Design review of a minibinder against PilT

A tryptophan on one of the target's helices was the most distinctive residue of this site, approached by side chains from all three helices of a 64-residue minibinder. The target was the bacterial twitching motility protein PilT.

Target sequence: MRVLIDTHAFLWWVEGDRPLAARARAALADQDNECLFSLASVWELAIKAGLGKLKLALPVRRYVVENVVANNFRLLEIRVPHLGRVESLPAHHGDPFDRLLIAQALEENLAVVTADPVFRKYGVKRIW

Starting design: MSEPAYRFVLASNMFINAFLSGDPQFLKYAARQLLKAFKELSKEEAIERLEDFSRQLKEAIERS

Predicted structure:
Amino acid sequence: MRVLIDTHAFLWWVEGDRPLAARARAALADQDNECLFSLASVWELAIKAGLGKLKLALPVRRYVVENVVANNFRLLEIRVPHLGRVESLPAHHGDPFDRLLIAQALEENLAVVTADPVFRKYGVKRIW
Amino acid sequence: MSEPAYRFVLASNMFINAFLSGDPQFLKYAARQLLKAFKELSKEEAIERLEDFSRQLKEAIERS
Repeated sequence: MRVLIDTHAFLWWVEGDRPLAARARAALADQDNECLFSLASVWELAIKAGLGKLKLALPVRRYVVENVVANNFRLLEIRVPHLGRVESLPAHHGDPFDRLLIAQALEENLAVVTADPVFRKYGVKRIW
Repeated sequence: MSEPAYRFVLASNMFINAFLSGDPQFLKYAARQLLKAFKELSKEEAIERLEDFSRQLKEAIERS
């Protein structure tokens, strides 16, 4: 199964934090799943770390590179069809990064590991 | 290229350089400038510019 991990779920997985639900943890640990991490999430990490909302033990570059490699995640590019899909999304979610992840999930037919129940309002398969 | 598109290209280059530098304060500044420039883009400009930025960032990460 192809799975997109959202930004907060990635942080919780890497840090081993308790908020990551058991079903989400099982999906990320399953070696038969192709786990994807969006470049939109890399951009969001840079912003949130800079705002002090996240405390990373490493510079963002090293944090991303090392943990993407360590978990055998694949980077998901932002592509034209994803951006076209964002424009047609209903206004259930206001966060531009989450809207882009939803669009990518719909366009690429990905399940999403996310604590955010709003993803289901768009017809995205939510793993939590 | 429109002025907002040009500003986004410059901010994208600054973000990539800041990301590669490992300097957290530079990256914080660059990330905010990129978001500001993105918000100024038209729909059509955002499509082309963001795809190009995404490809450059992916390449930068993979070269590391």

All structures and changes in binding described here came from computation, not from experiment.

In the starting model, that tryptophan, the target's Trp43, was surrounded by the binder's Phe15, Leu34, Leu35, Phe38, Leu50 and Phe53. The binder's third helix also ran past a target loop carrying Glu77, Ile78 and Arg79, and ended near the target's Arg61, Val64 and Leu75. Every mutation was made in the binder, and each mutant was compared with the reference, meaning the best design up to that point. The starting design was the first reference.

1. Serine 54 to arginine was predicted to be severely damaging. In the reference, this third-helix serine lay against the target's Ile78 and formed a hydrogen bond to its backbone. The mutant could not be placed on the target with confidence and was dropped. A position so close to the target's main chain probably had room for a small hydroxyl but not for a long, charged side chain.

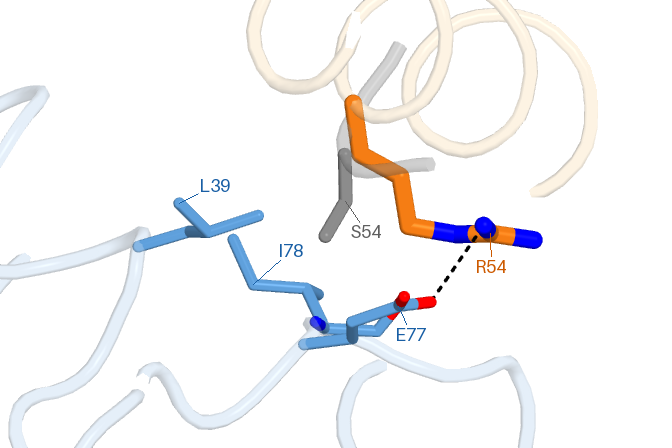
Serine 54 to arginine, with the old side chain in gray, the new one in orange and the target's Leu39, Glu77 and Ile78 in blue. Here and below, any dashes link polar atoms that lie close in one sampled model; the text follows the consensus of the predictions, so the two can differ.

2. Lysine 43 to arginine left predicted binding about the same. The lysine, on the third helix, already touched the target's Glu87, and arginine added a salt bridge to it, while the binder's Arg32 lost contact with the target's Leu51. Charge pairs near solvent often yield little because water competes for both partners, which may have applied here. Lysine was retained.

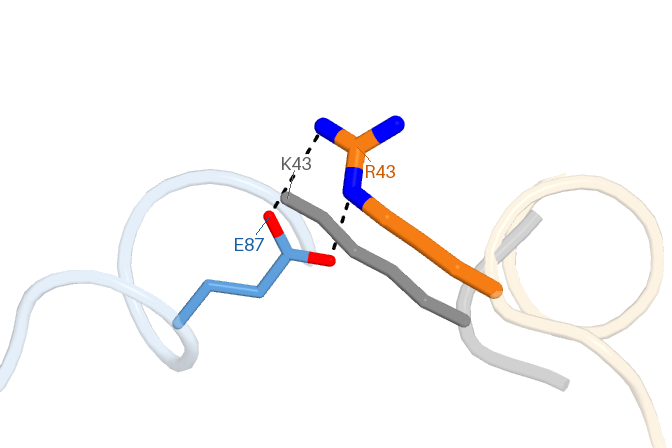
Lysine 43 to arginine, beside the target's Glu87.

3. Leucine 20 to methionine was predicted to be tolerated, with no clear gain. On the first helix, leucine only grazed the target's Arg61, whereas the longer methionine rested against it. However, the binder's Ser64 lost its hydrogen bond to that arginine, and contacts with the target's Glu87 and Ile78 were also lost. These changes may have cancelled out, and the reference stood.

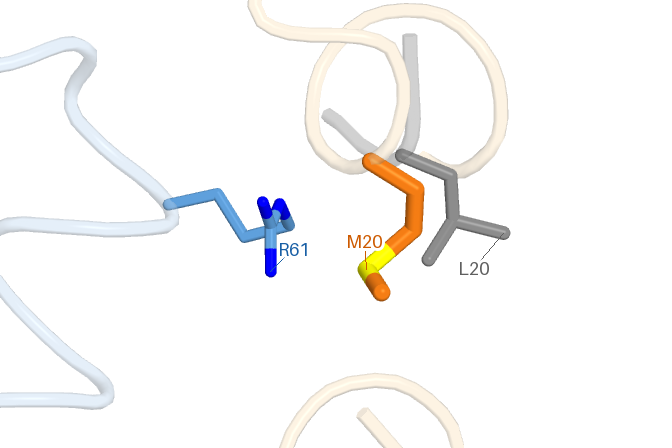
Leucine 20 to methionine, next to the target's Arg61.

4. Changing lysine 58 to tyrosine was expected to have little effect on affinity. The third-helix lysine lay across the target's Leu39, Leu75 and Glu77, forming a salt bridge with the glutamate. Tyrosine covered the same residues without the charge pair, which suggested that covering this patch mattered more than charge. The binder's Phe38 also left the target's Trp43. The mutation was not kept.

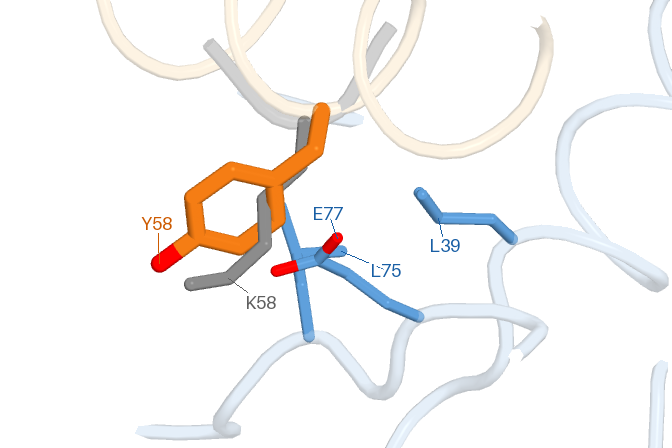
Lysine 58 to tyrosine, with the target's Leu39, Leu75 and Glu77.

5. Phenylalanine 19 to asparagine gave a poorer predicted binder. From the first helix, the ring had reached the target's Val42, Val60 and Arg61, and without it no reliable bound arrangement emerged. A short polar amide was probably a poor substitute for an aromatic ring against the nonpolar valines. Phenylalanine stayed.

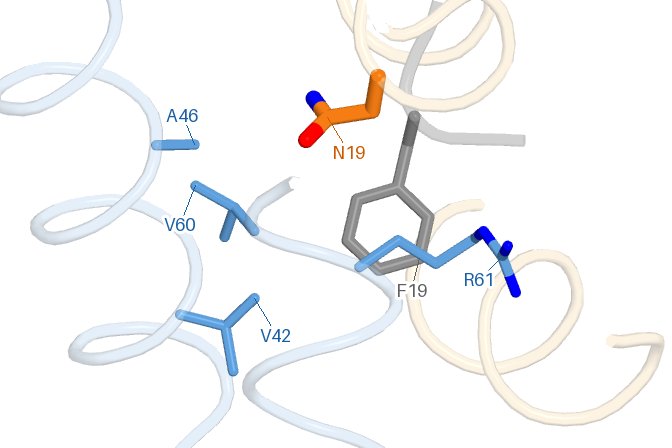
Phenylalanine 19 to asparagine, among the target's Val42, Ala46, Val60 and Arg61.

6. Isoleucine 47 to methionine was expected to enhance affinity greatly. This third-helix isoleucine had met the target's Val80 and Leu83, and methionine kept both while extending to the target's Glu87. Its longer, unbranched side chain seemed to follow the face of that helix more fully. The gain came despite loss of the hydrogen bond between the binder's Ser64 and the target's Arg61, and this mutant became the reference.

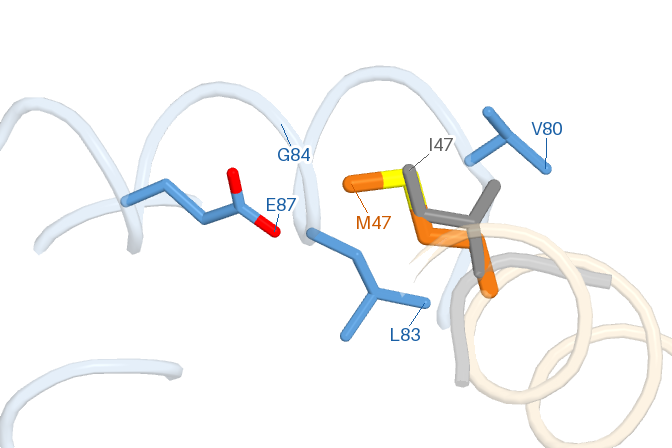
Isoleucine 47 to methionine, alongside the target's Val80, Leu83, Gly84 and Glu87.

7. With leucine 57 changed to isoleucine, the design was a much poorer predicted binder. Leucine, on the third helix, had sat against the target's Val42, but isoleucine only brushed that residue and nearby Leu39. The binder's Phe15 and Ile61 also lost the target's Trp43 and Val64, respectively. Since the two isomers are equal in size, branching nearer the backbone probably spoiled the fit. The mutant was discarded.

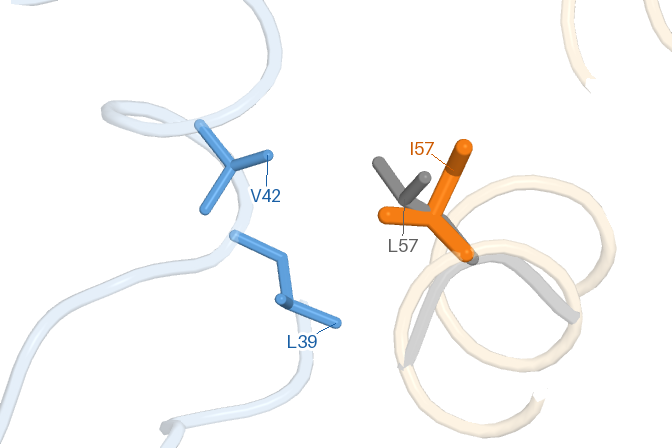
Leucine 57 to isoleucine, near the target's Leu39 and Val42.

8. Phenylalanine 15 to leucine and lysine 58 to tyrosine, made together, were expected to reduce affinity. The first-helix phenylalanine had contacted the target's Trp43 and Ala46, while leucine scarcely reached the tryptophan. Tyrosine again kept the lysine's neighbours without its salt bridge. Among other shifts, the binder's Leu27 came away from the target's Ala46 and Val60. Because tyrosine alone had been tolerated, albeit in the starting design, the missing ring at position 15 was the likelier cause. Neither mutation was kept.

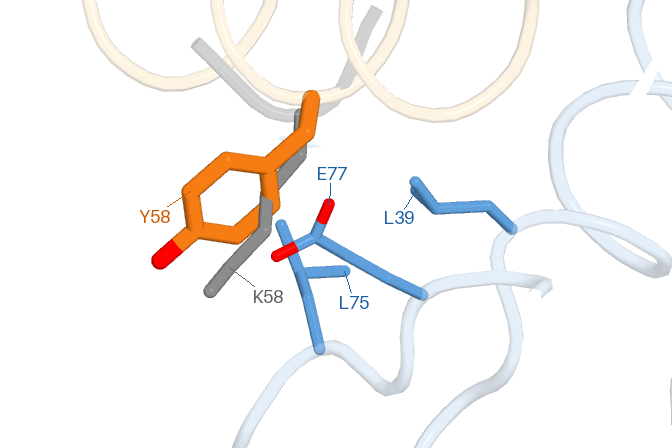
Lysine 58 to tyrosine in the double mutant, with the target's Leu39, Leu75 and Glu77.

9. Glutamate 51 to isoleucine was predicted to be highly damaging. In the middle of the third helix, glutamate had lain against the target's Arg79 and Val80 and formed a hydrogen bond with the valine's backbone. The mutant yielded no trustworthy model of the complex. An isoleucine side chain can neither accept that bond nor complement a nearby positive charge, which plausibly explained the result. The reference was unchanged.

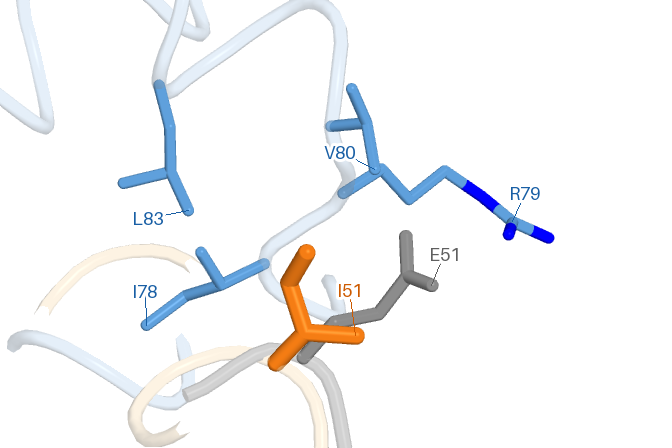
Glutamate 51 to isoleucine, facing the target's Ile78, Arg79, Val80 and Leu83.

10. Combining phenylalanine 53 to tyrosine with isoleucine 61 to glycine produced a far poorer predicted binder. In the reference's third helix, Phe53 touched the target's Trp43, and Ile61 met the target's Val42, Val64 and Leu75. The mutant's position on the target was uncertain. Glycine removes nonpolar bulk and tends to loosen helices, while tyrosine adds a hydroxyl that can be costly to bury. Either could have contributed, and both were dropped.

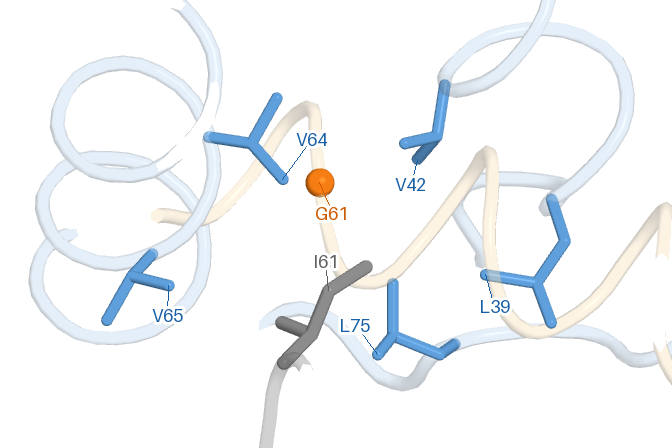
Isoleucine 61 to glycine, with the mutant laid onto the earlier design's pose beside the target's Leu39, Val42, Val64, Val65 and Leu75.

11. Alanine 31 to serine was predicted to be strongly advantageous. At this second-helix position both residues touched the target's Ile47, and the hydroxyl showed no hydrogen bond to the target. Elsewhere, the binder's Leu35 gained the target's Ile47 and the binder's Met47 gained the target's Gly84, while contacts with the target's Val60, Val64 and Ile78 were lost. These mixed shifts did not explain so large an effect. Serine joined Met47 in the new reference.

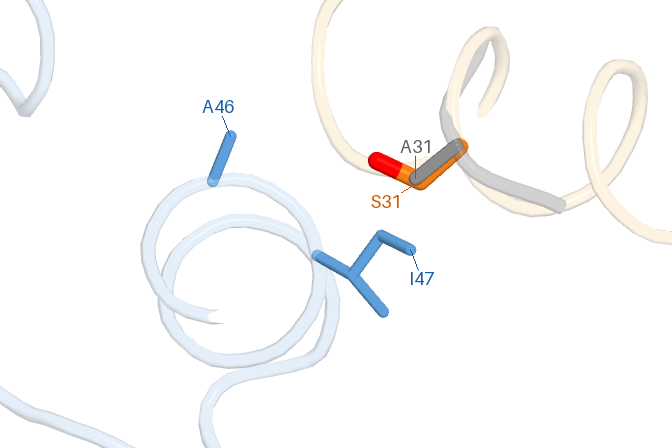
Alanine 31 to serine, beside the target's Ala46 and Ile47.

12. Isoleucine 61 to valine made a better predicted binder. Near the end of the third helix, valine kept the target's Leu75 and exchanged the target's Val42 for Val64. Farther away, the binder's Phe15 reached the target's Ile47, its Lys43 regained the target's Glu87, and its Ser31 replaced Arg32 against the target's Leu51. A slightly smaller side chain that remained nonpolar may have let the helices settle more favorably. Valine was carried forward.

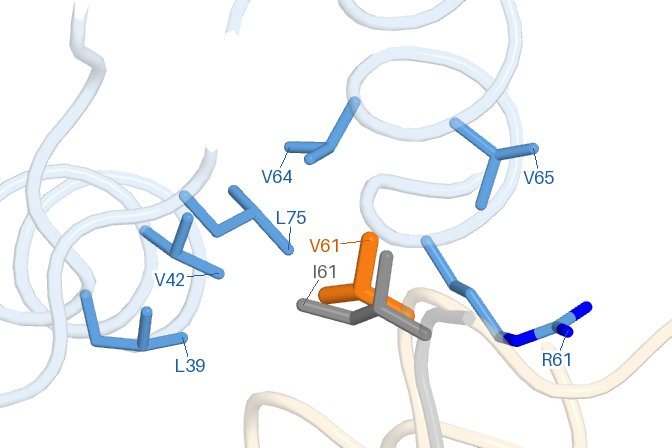
Isoleucine 61 to valine, among the target's Leu39, Val42, Arg61, Val64, Val65 and Leu75.

13. Phenylalanine 15 to alanine was expected to reduce affinity sharply. In the reference the ring spanned the target's Trp43, Ala46 and Ile47, whereas alanine made no lasting contact. New contacts elsewhere, with the target's Leu51 and Val65, did not compensate. Together with the earlier leucine mutant, this suggested that a large side chain was needed to bridge the gap from the first helix. Phenylalanine was retained.

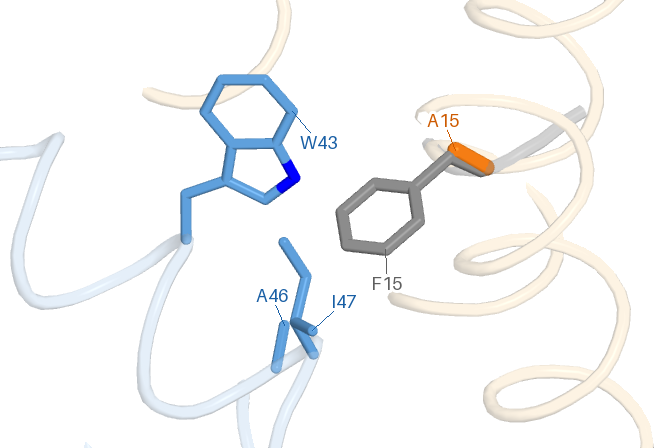
Phenylalanine 15 to alanine, opposite the target's Trp43, Ala46 and Ile47.

14. Arginine 63 to serine was predicted to be tolerated, leaving binding much as before. This residue in the binder's tail formed a hydrogen bond to the target's Arg61 through its backbone, which probably made the side chain less important. Serine preserved that bond and added its own to the same arginine, while the binder's Leu57 lost the target's Leu39. The reference was not replaced.

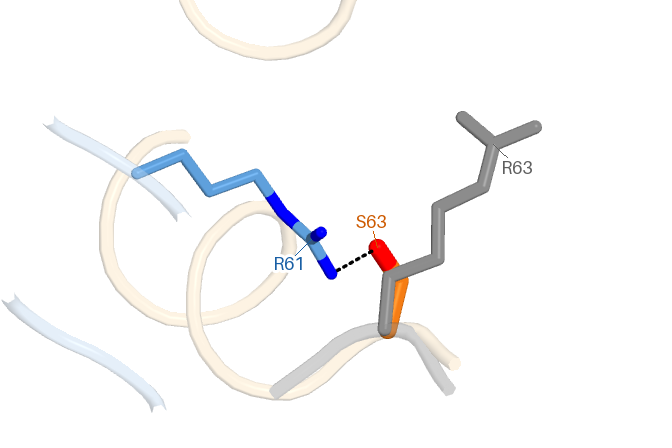
Arginine 63 to serine, with the target's Arg61.

15. For leucine 20 to alanine, expected affinity was essentially unchanged. In the current reference the leucine leaned on the target's Arg61, and alanine hardly reached it, with no other contacts altered. Since both methionine and alanine had been neutral in the predictions, this position appeared to contribute little. Leucine remained.

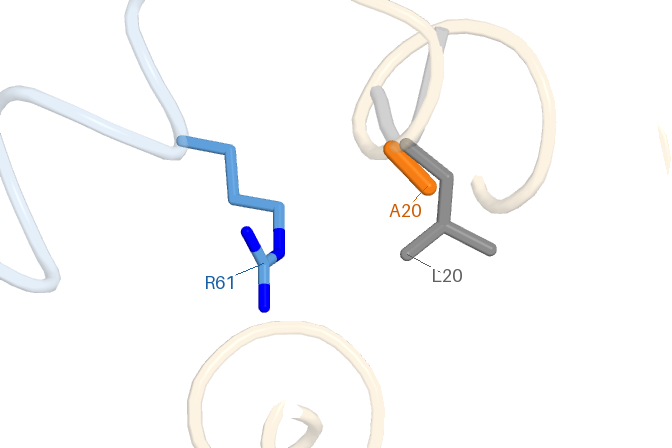
Leucine 20 to alanine, near the target's Arg61.

16. Glutamate 62 to proline was predicted to be very damaging. At the end of the third helix, glutamate had rested on the target's Leu75. Proline lost that contact and only skimmed the target's Arg61 and Val65, although the binder's Val61 gained the latter. Proline lacks the amide hydrogen used in helical bonding, so it may also have distorted the last turn. It was not adopted.

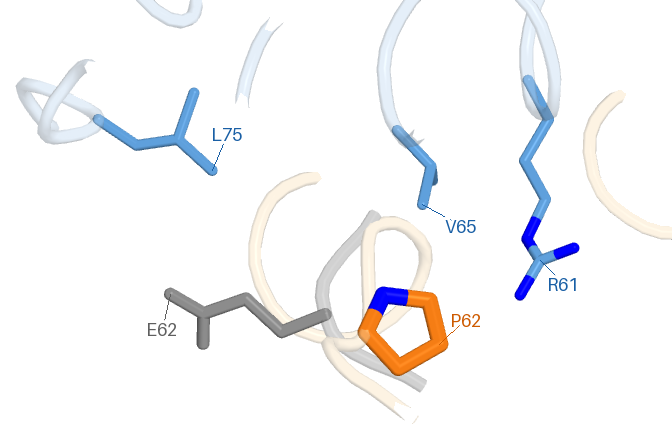
Glutamate 62 to proline, with the target's Arg61, Val65 and Leu75.

17. Mutating phenylalanine 19 to aspartate gave a much poorer predicted binder. The ring had covered the target's Val42, Ala46, Val60 and Arg61, and the mutant had no dependable bound structure. Although aspartate can pair with arginine, the rest of this patch was nonpolar. As with asparagine, lost hydrophobic contact was the probable cause, perhaps compounded by the cost of burying a charge. The reference stood.

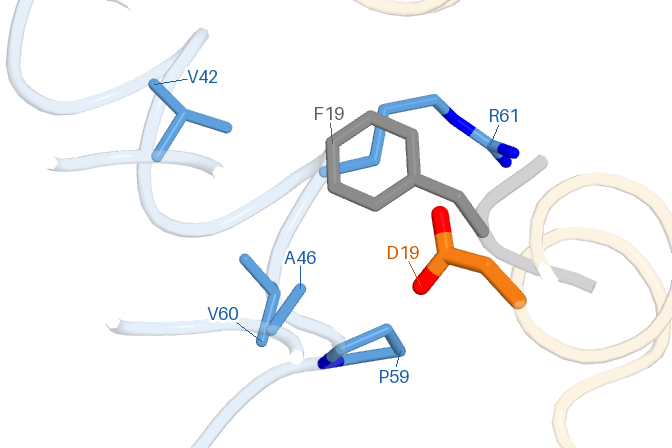
Phenylalanine 19 to aspartate, among the target's Val42, Ala46, Pro59, Val60 and Arg61.

18. Leucine 34 to isoleucine together with phenylalanine 38 to tryptophan was predicted to be advantageous. Both lay on the second helix, where isoleucine maintained the leucine's contact with the target's Trp43. Phenylalanine had no consistent partner in the reference, but tryptophan reached the target's Trp43, Pro96 and Phe97. The binder's Ser31 also regained the target's Ile47, while its Leu20 left the target's Arg61. The larger ring offered a plausible explanation, but neither mutation was tested alone, so the credit belonged to the pair. Both were kept.

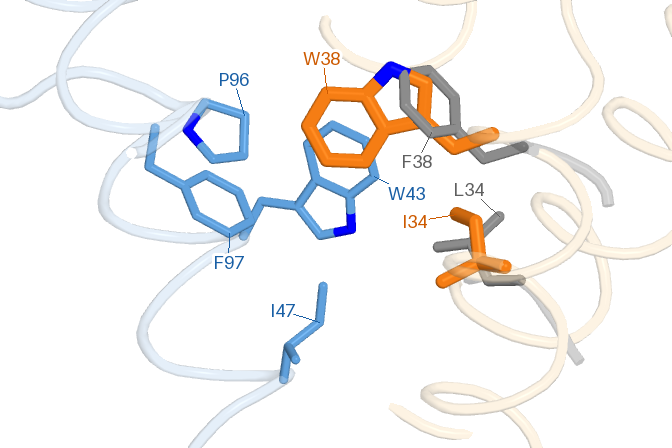
Phenylalanine 38 to tryptophan and leucine 34 to isoleucine, with the target's Trp43, Ile47, Pro96 and Phe97.

That last mutant was the best design overall, a far better predicted binder than the start, with a confidently modelled interface. It carried alanine 31 to serine, leucine 34 to isoleucine, phenylalanine 38 to tryptophan, isoleucine 47 to methionine and isoleucine 61 to valine.

Final design: MSEPAYRFVLASNMFINAFLSGDPQFLKYASRQILKAWKELSKEEAMERLEDFSRQLKEAVERS

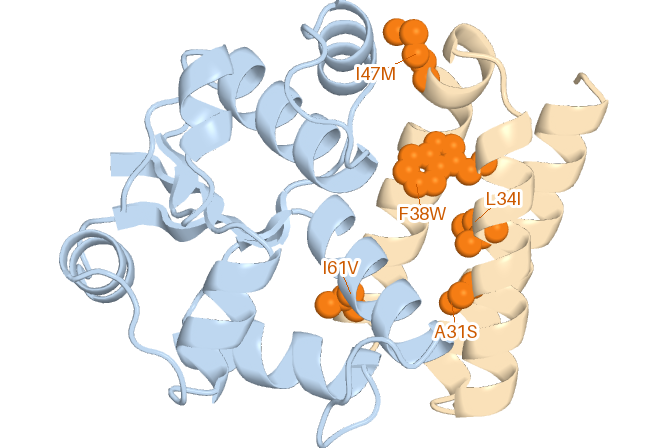
The whole final complex, with the target in pale blue, the binder in pale orange and the side chains that differ from the start as orange spheres.

The predictions favored a binder that enclosed the target's Trp43 in aromatic and aliphatic side chains, here Phe15, Ile34, Trp38, Leu50, Phe53 and Leu57, with the binder's Phe19 covering the adjacent valine patch. Shape appeared to matter as well as hydrophobicity: the preferred binder residues were a long, flexible methionine at 47, leucine over isoleucine at 57 and a compact valine at 61. Serine was preferred to alanine at 31, for reasons the contacts left unclear.

Along the target's loop, the models favored polar side chains that could bond to its backbone, with the binder's Ser54 at the target's Ile78 and the binder's Glu51 at the adjoining Val80. Binder positions 20, 43, 58 and 63 accepted the single substitutions tried, and an added salt bridge or hydrogen bond among them brought no predicted gain. The predictions argued against smaller side chains at binder position 15, small polar or acidic ones at 19, a nonpolar one at 51, a long charged one at 54, proline at 62, and tyrosine at 53 combined with glycine at 61.